The starting design was a 78-residue minibinder with three helices, modelled against an SRPBCC family protein from the DPANN group. The target sequence used may be just one domain of that protein.

Target: MSEKDFVANNIKVRQVSIFDMGDLYKTMFRWFSQHNYDFQEKQYMEQTTQGGKHLEIGWETNRKISDYIKFHIDIKFLIVGLDSVEIEINNMKKKTNKGDVDMRFTAWLELDYEGKWEGNAFIKFLKEAYNKFIIKSRIEDYEAELHEELYEFIGEIKSYLNLYKFQGLEAQT

Starting binder: NEEEEEDEEKEFEEFTKKLLKRLKELLEKKGAKSFNELSEEDKKEIVRELAEEQAPDGSKEDIDEIAELFKKAFEELN

Backbone model:
């Protein structure tokens, strides 16, 4: 029976930002592709309200690390009040977006993802001892690696969400 | 994308085979045919010895937990 080892659970990043929504989506997708994650969009909901668009997007991603271990990163996006705005860059007007972005990240290891060591209580107890104690150091190394990779992704997204703020400050000097 | 995966899957299989071989040897020394015919004292002695073999640098608490898991596993073998 495959087992889950959570490294991060429902980590929140929330920011009101000016950003190009289409470009943000493509940037995030490209990051997972470049890091060899398989990507699946499990949820997409869009609703127009008086205050702008509301988007709910759910992503599930995974990457095989070995024949026994997978990395998983699941992302939930809630974007509130997505609206079109104009900004000025280098004395040129550009149409983009503004919105309240709420992202939630969950990352875990999946052990024995093919389920080859399942089927009876003997294997269950023996596998628990193996994973928890015999290969403990190896599991901890994988946990650290996934944690670092998750925060690298989060850092990339935060940098992207602040891009127009930084560019605007330089362009208006 | 040219990186070869290590066969971690076979490592658990090899661990299991070696553990069962050691169990069989300890059972023979006790004159037993199966784990479940042992007294509780003999069961605990055997699984503690096996746990210490598998985690020689383990804390006393870790050894006790491994031994309990081994005992539960072997009791399922009959």
């Amino acid at each position: 029976m495959s087992e889950k080892d959570f490294v991060a659970n429902n980590i929140k990043v929330r920011q009101v930002s000016i950003f190009d929504m289409g470009d943000l989506y493509k940037t995030m997708f490209r990051w997972f592709s470049q890091h060899n994650y398989d990507f699946q969009e499990k949820q997409y909901m869009e609703q127009t309200t008086q205050g702008g668009k509301h988007l709910e997007i759910g992503w599930e991603t995974n990457r095989k690390i070995s024949d026994y271990i997978k990395f998983h990163i699941d992302i939930k996006f809630l974007i509130v009040g997505l609206d079109s705005v104009e900004i000025e860059i280098n004395n040129m007007k550009k149409k983009t977006n503004k919105g309240d972005v709420d992202m939630r990240f969950t990352a875990w290891l999946e052990l024995d993802y093919e389920g080859k060591w399942e089927g009876n209580a003997f294997i269950k107890f023996l596998k628990e001892a193996y994973n928890k104690f015999i290969i403990k150091s190896r599991i901890e190394d994988y946990e650290a690696e996934l944690h670092e990779e998750l925060y690298e992704f989060i850092g990339e997204i935060k940098s992207y969400l602040n891009l127009y703020k930084f560019q605007g400050l330089e362009a208006q000097t | 994308n040219e990186e070869e995966e290590e066969d971690e899957e076979k490592e658990f299989e090899e661990f299991t085979k070696k553990l069962l071989k050691r169990l069989k040897e300890l059972l023979e020394k006790k004159g037993a045919k199966s784990f479940n015919e042992l007294s509780e004292e003999d069961k605990k002695e055997i699984v503690r010895e096996l746990a210490e073999e598998q985690a020689p640098d383990g804390s006393k608490e870790d050894i006790d937990e491994i031994a309990e898991l081994f005992k539960k596993a072997f009791e399922e073998l009959n």

The binder's first and third helices lay against a largely hydrophobic helical surface of the target that included F122, F125, L126, Y130 and F133. Its acidic N-terminal stretch reached the target's S66–Y68 loop and nearby R138. All structures and binding outcomes here were computed, and none was checked by experiment. Each trial mutated the best binder so far, called the incumbent, and was compared with it.

## Trial 1: A55L and G58A

A55L and G58A changed two binder loop residues that had no steady contact with the target. The pair was predicted to boost binding and became the incumbent. L55 now packed against the target's F133, while A58 still made no lasting contact. Covering more of that aromatic ring plausibly helped, although alanine may also have steadied the loop, and neither mutation was tested alone.

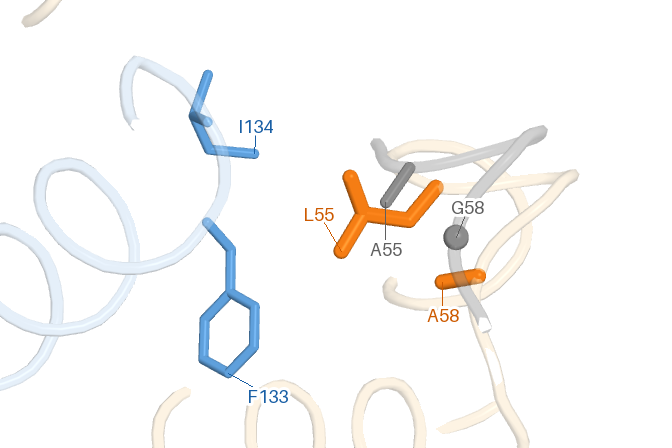
A55L and G58A near the target's F133 and I134, with old side chains in gray, new ones in orange and target residues in blue. In every panel, a dashed line is a polar contact in that particular model; some don't hold up in repeat predictions, and the text doesn't count them.

## Trial 2: E9I

In the first helix, E9 lay against the target's D67, Y68 and W117, forming a salt bridge with K127 but also sitting near acidic D112. E9I left predicted binding about unchanged and was not kept. Isoleucine packed on the target's D67, K116 and W117. Removing the charge may have cancelled an attraction and a repulsion together.

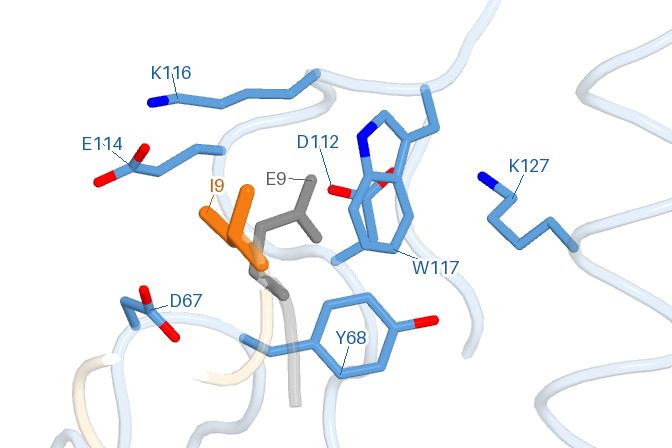
E9I with the target's D67, Y68, D112, K116, W117 and K127.

## Trial 3: E9N

E9N put a shorter, neutral, polar side chain in place of the same glutamate between the target's D112 and K127. It came out ahead in the prediction and was carried forward. Asparagine hydrogen-bonded to the target's W117 and to the backbone of D67. A compact residue able to make such bonds apparently suited this spot better than glutamate or isoleucine.

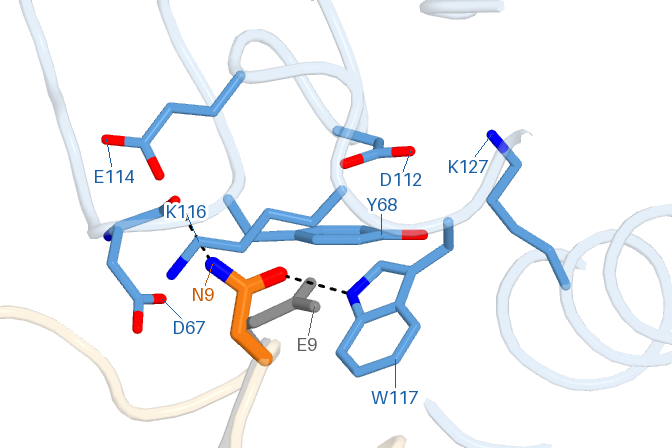
E9N beside the target's D67, Y68 and W117.

## Trial 4: F12M and F15V

F12M and F15V removed two rings from the first helix. F12 had touched the target's W117, I123, L126, K127 and Y130, and F15 had touched Y130 and I134. The prediction showed little difference, so the incumbent stayed. M12 retained the target's W117, K127 and Y130, while V15 only grazed I134. The binder's E11 gained a hydrogen bond to the target's Y130, perhaps offsetting the thinner packing.

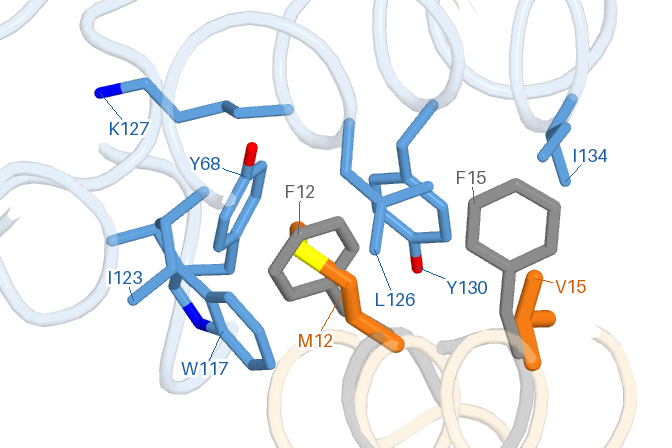
F12M and F15V facing the target's W117, L126, Y130 and I134.

## Trial 5: T16V

T16V swapped a hydroxyl for a methyl group where the first helix met the target's F122 and L126. The variant was predicted to bind about as well and was set aside. Valine touched the same residues, suggesting that shape mattered more here than polarity.

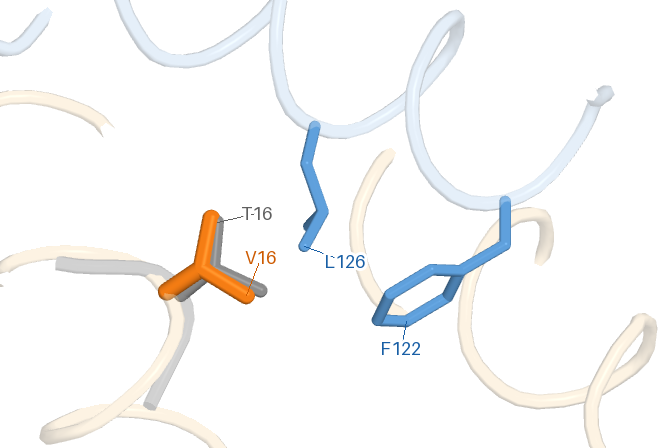
T16V against the target's F122 and L126.

## Trial 6: D7N and Q54M

D7N neutralized a binder loop residue close to the target's likewise negative D67, and Q54M replaced a second-helix residue that brushed the target's I134. Predicted binding held level, and neither was kept. Both new side chains made only glancing contact, so they were probably too peripheral to matter much.

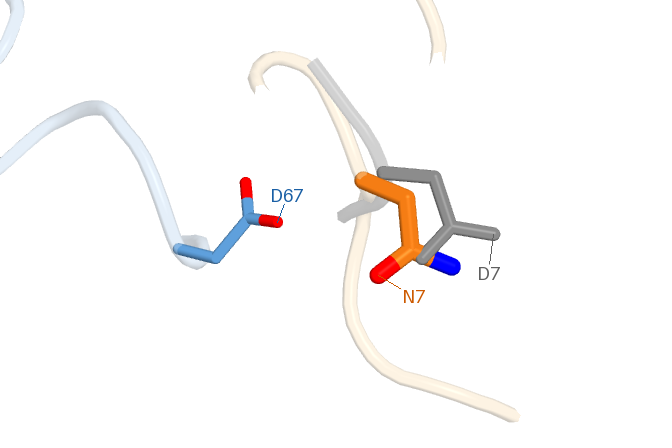
D7N near the target's D67.

## Trial 7: F12I and L69M

F12I altered the ring lying between the target's W117 and Y130, while L69M altered a third-helix residue resting on the target's E128 and A129. This design came out even with the incumbent in the prediction and was dropped. I12 touched the target's Y68, W117 and Y130, and M69 extended to F133. Both sites seemed to accept another hydrophobic shape, though opposing effects could have cancelled.

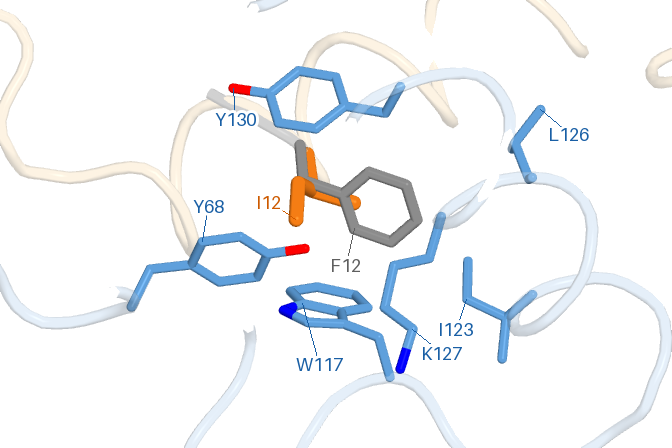
F12I among the target's Y68, W117, L126 and Y130.

## Trial 8: E5Q and E65F

E5Q changed a binder loop residue that skimmed the target's S66 and D67. E65F replaced a third-helix glutamate that paired with the target's K132 and packed on F133. The result was predicted to bind far worse and was rejected. Q5 had no steady partner, and F65 kept the packing without the salt bridge. That lost charge pair was a plausible cause, but the binder's E8 also lost contacts, and the mutations were not separated.

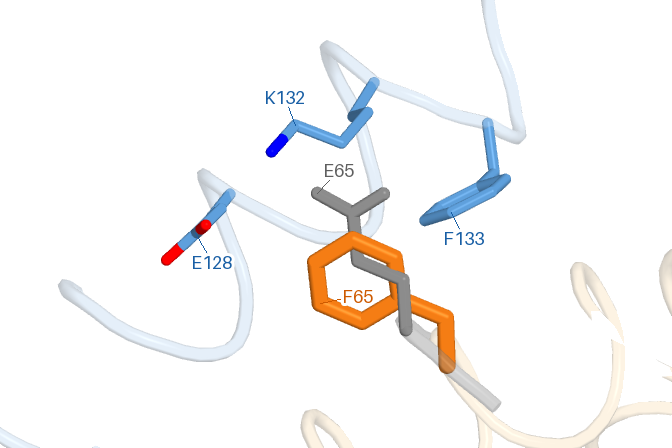
E65F beside the target's E128, K132 and F133.

## Trial 9: E76L

At the end of the third helix, E76 lay across the target's A121, F122 and F125. E76L was predicted to diminish binding, so glutamate stayed. Leucine kept the target's A121 and F125 but lost F122. The longer glutamate may have spanned this edge better while leaving its charge in solvent.

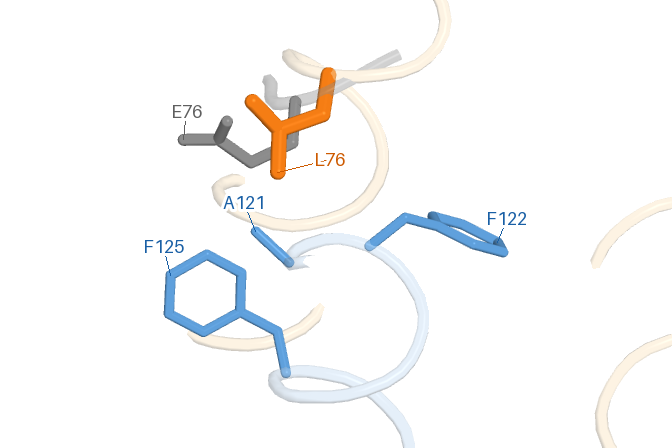
E76L with the target's A121, F122 and F125.

## Trial 10: E8L and N9F

E8L and N9F made two neighbors in the first helix hydrophobic. E8 had formed a salt bridge with the target's R138 and hydrogen bonds with S66, D67 and Y130, while N9 had bonded to D67 and W117. The pair came out behind in the prediction and was discarded. L8 packed on the target's Y68 and I69, and F9 on D67, Y68, K116 and W117. The new packing apparently could not replace the polar bonds, though each mutation's share was unknown.

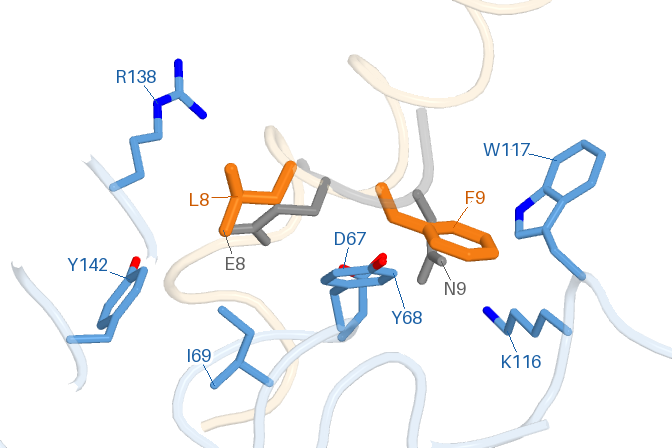
E8L and N9F near the target's D67, Y68, I69, W117 and R138.

## Trial 11: F15W and F74V

F15W enlarged the first-helix ring on the target's Y130 and I134, and F74V shrank a third-helix residue on the target's F122. Together they made no clear difference to predicted binding, and the incumbent stood. W15 also reached the target's L126, whereas V74 nearly lost touch with F122. A gain at one site may have balanced a loss at the other.

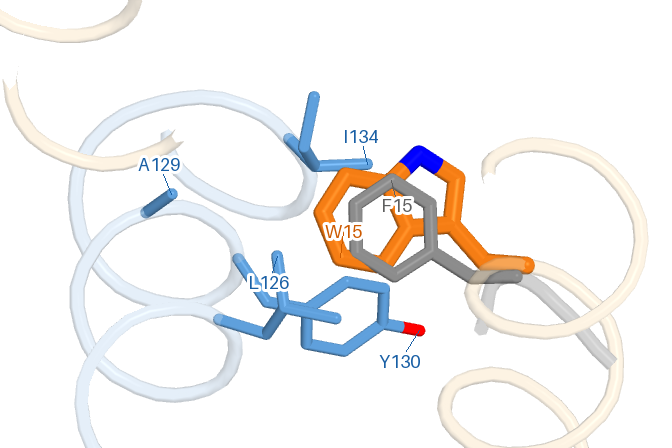
F15W against the target's L126, A129, Y130 and I134.

## Trial 12: E8R and E76K

E8R and E76K reversed two binder charges, one paired with the target's R138 and one lying over its A121, F122 and F125. Predicted binding fell sharply, and both were rejected. R8 only skimmed the target's D67 and Y113, and K76 lost F125. The binder's N9 also lost its hydrogen bonds. Repulsion from the target's R138 may have displaced this end of the helix, though E76K could have contributed.

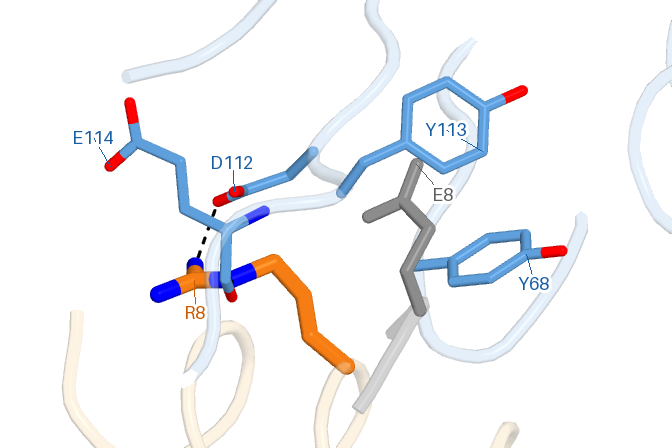
E8R near the target's Y68, D112, Y113 and E114, with the old binder laid onto the new pose.

## Trial 13: E65H and I66M

E65H and I66M changed adjacent third-helix residues. Both had packed on the target's F133, with E65 also pairing with K132 and I66 touching A129. The variant was predicted to bind worse and was not adopted. M66 additionally reached the target's I134, while H65 lay against K132 without a salt bridge. As in trial 8, losing that bridge accompanied a setback, but a second mutation again clouded the cause.

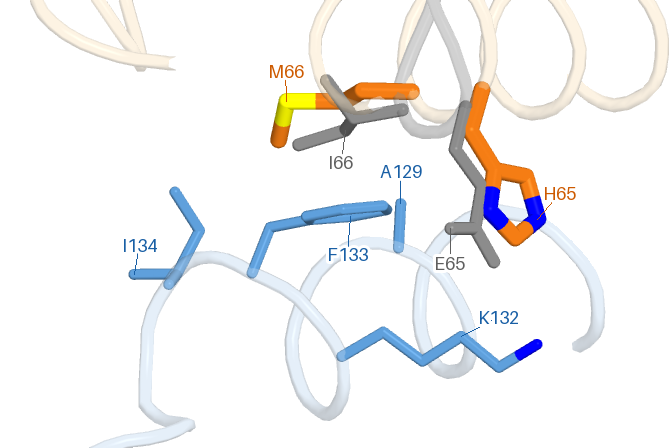
E65H and I66M with the target's A129, K132, F133 and I134.

## Trial 14: E8Q

E8Q kept the size of the binder's glutamate but removed the charge that paired with the target's R138, beside its bonds to S66, D67 and Y130. It came out far behind in the prediction, and E8 was retained. Glutamine lost that whole network, making only faint contact with the target's D67 and K116. This single mutation strongly suggested that the carboxylate held the start of the helix in place.

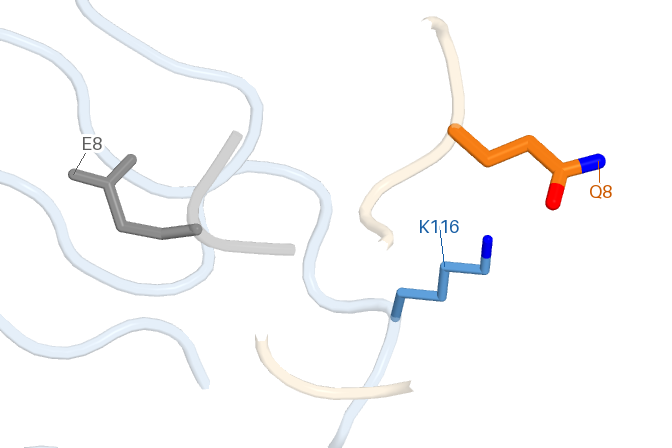
E8Q and the target's K116, with the old binder laid onto the new pose.

## Trial 15: N9W

N9W put a large ring where the binder's asparagine had hydrogen-bonded to the target's D67 and W117. This was predicted to diminish binding greatly, and the incumbent remained. Tryptophan packed widely, on the target's D67, Y68, D112, K116, W117 and K127, but the binder's E8 lost its bonds to S66 and Y130. The bulk probably disturbed that neighbor, showing how added contact can leave a poorer interface.

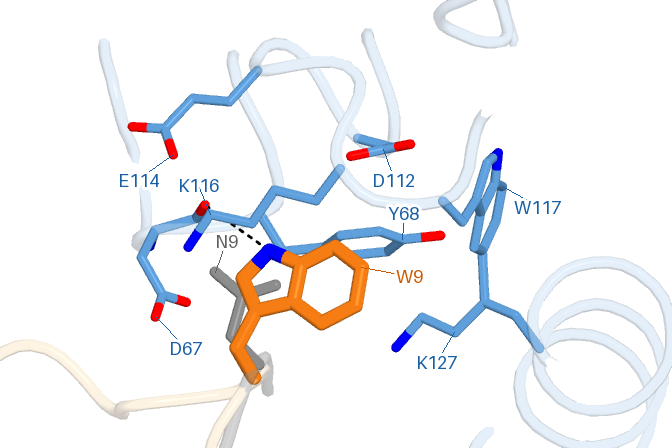
N9W among the target's D67, Y68, D112, K116, W117 and K127.

## Trial 16: E6G and N9G

E6G removed a binder loop side chain that only brushed the target's S66, D67, R138 and Y142, and N9G removed the asparagine bonded to D67 and W117. The double mutant was predicted to bind better and became the incumbent. Both glycines hydrogen-bonded through their backbones to the target's D67, and the binder's E8 gained contact with I135 and a hydrogen bond to Y142. Less bulk and more flexibility may have let the chain settle closer, although neither glycine was tested alone.

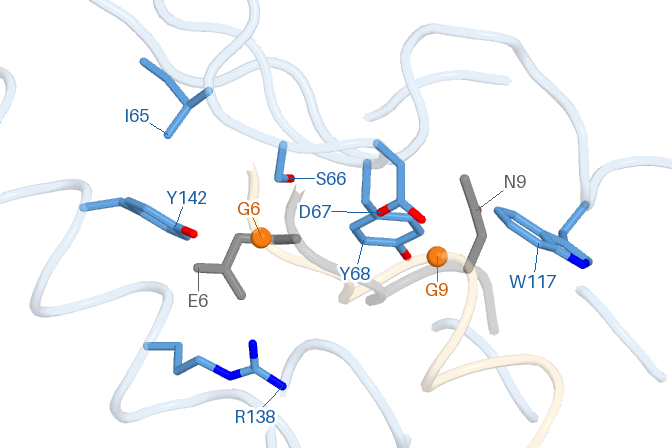
E6G and N9G by the target's S66, D67, Y68, W117, R138 and Y142.

## Trial 17: E5R

E5R reversed the charge of a binder loop residue in faint contact with the target's I65 and S66. The prediction barely moved, and the mutation was not kept. Arginine formed a salt bridge with the target's E145 but also approached its positive R63, so attraction and repulsion may have cancelled.

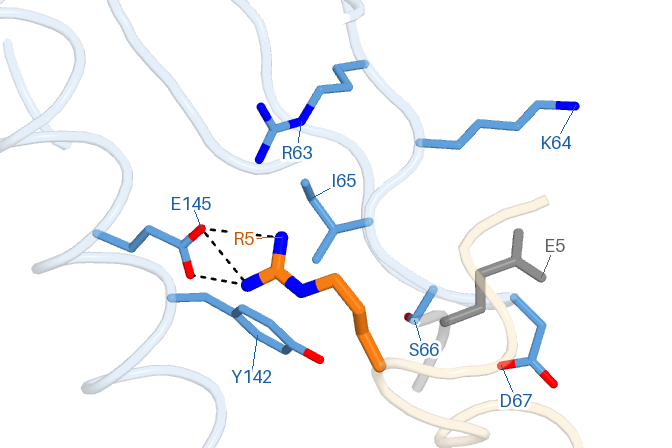
E5R near the target's R63, I65, S66 and E145.

## What the target wants

The best design overall came from trial 16 and differed from the start by E6G, E9G, A55L and G58A. It was predicted to bind far better than the starting design, with a confidently modelled interface.

Final binder: NEEEEGDEGKEFEEFTKKLLKRLKELLEKKGAKSFNELSEEDKKEIVRELAEEQLPDASKEDIDEIAELFKKAFEELN

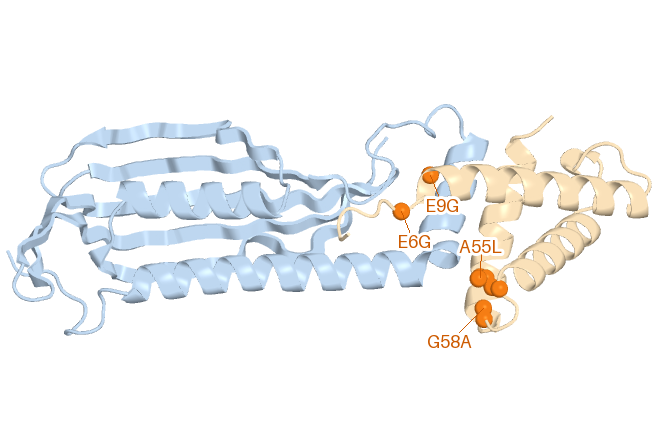
The final complex, with the target in pale blue, the binder in pale orange and the side chains that differ from the start as orange spheres.

The predictions most clearly favored glutamate at binder position 8, paired with the target's R138 and hydrogen-bonded to S66 and Y142. Beside it, they favored a small residue at position 9, either asparagine or glycine, the latter together with glycine at 6, leaving the backbone close to the target's D67.

Along the target's helical surface, the favored design used hydrophobic side chains at binder positions 12, 15, 19, 20, 66, 69, 70, 73, 74 and 77. Those that were varied tolerated substitutions in the pairs tested, without predicted gain, apart from I66M, which belonged to a pair that fared worse. Leucine at 55, introduced with alanine at 58, extended this packing over the target's F133. At the rim, the predictions favored glutamate at 76 and, less certainly, at 65 opposite the target's K132.

The changes to avoid, according to the predictions, were removing the charge at binder position 8, crowding position 9 with an aromatic ring, and trading the rim glutamates for hydrophobic bulk.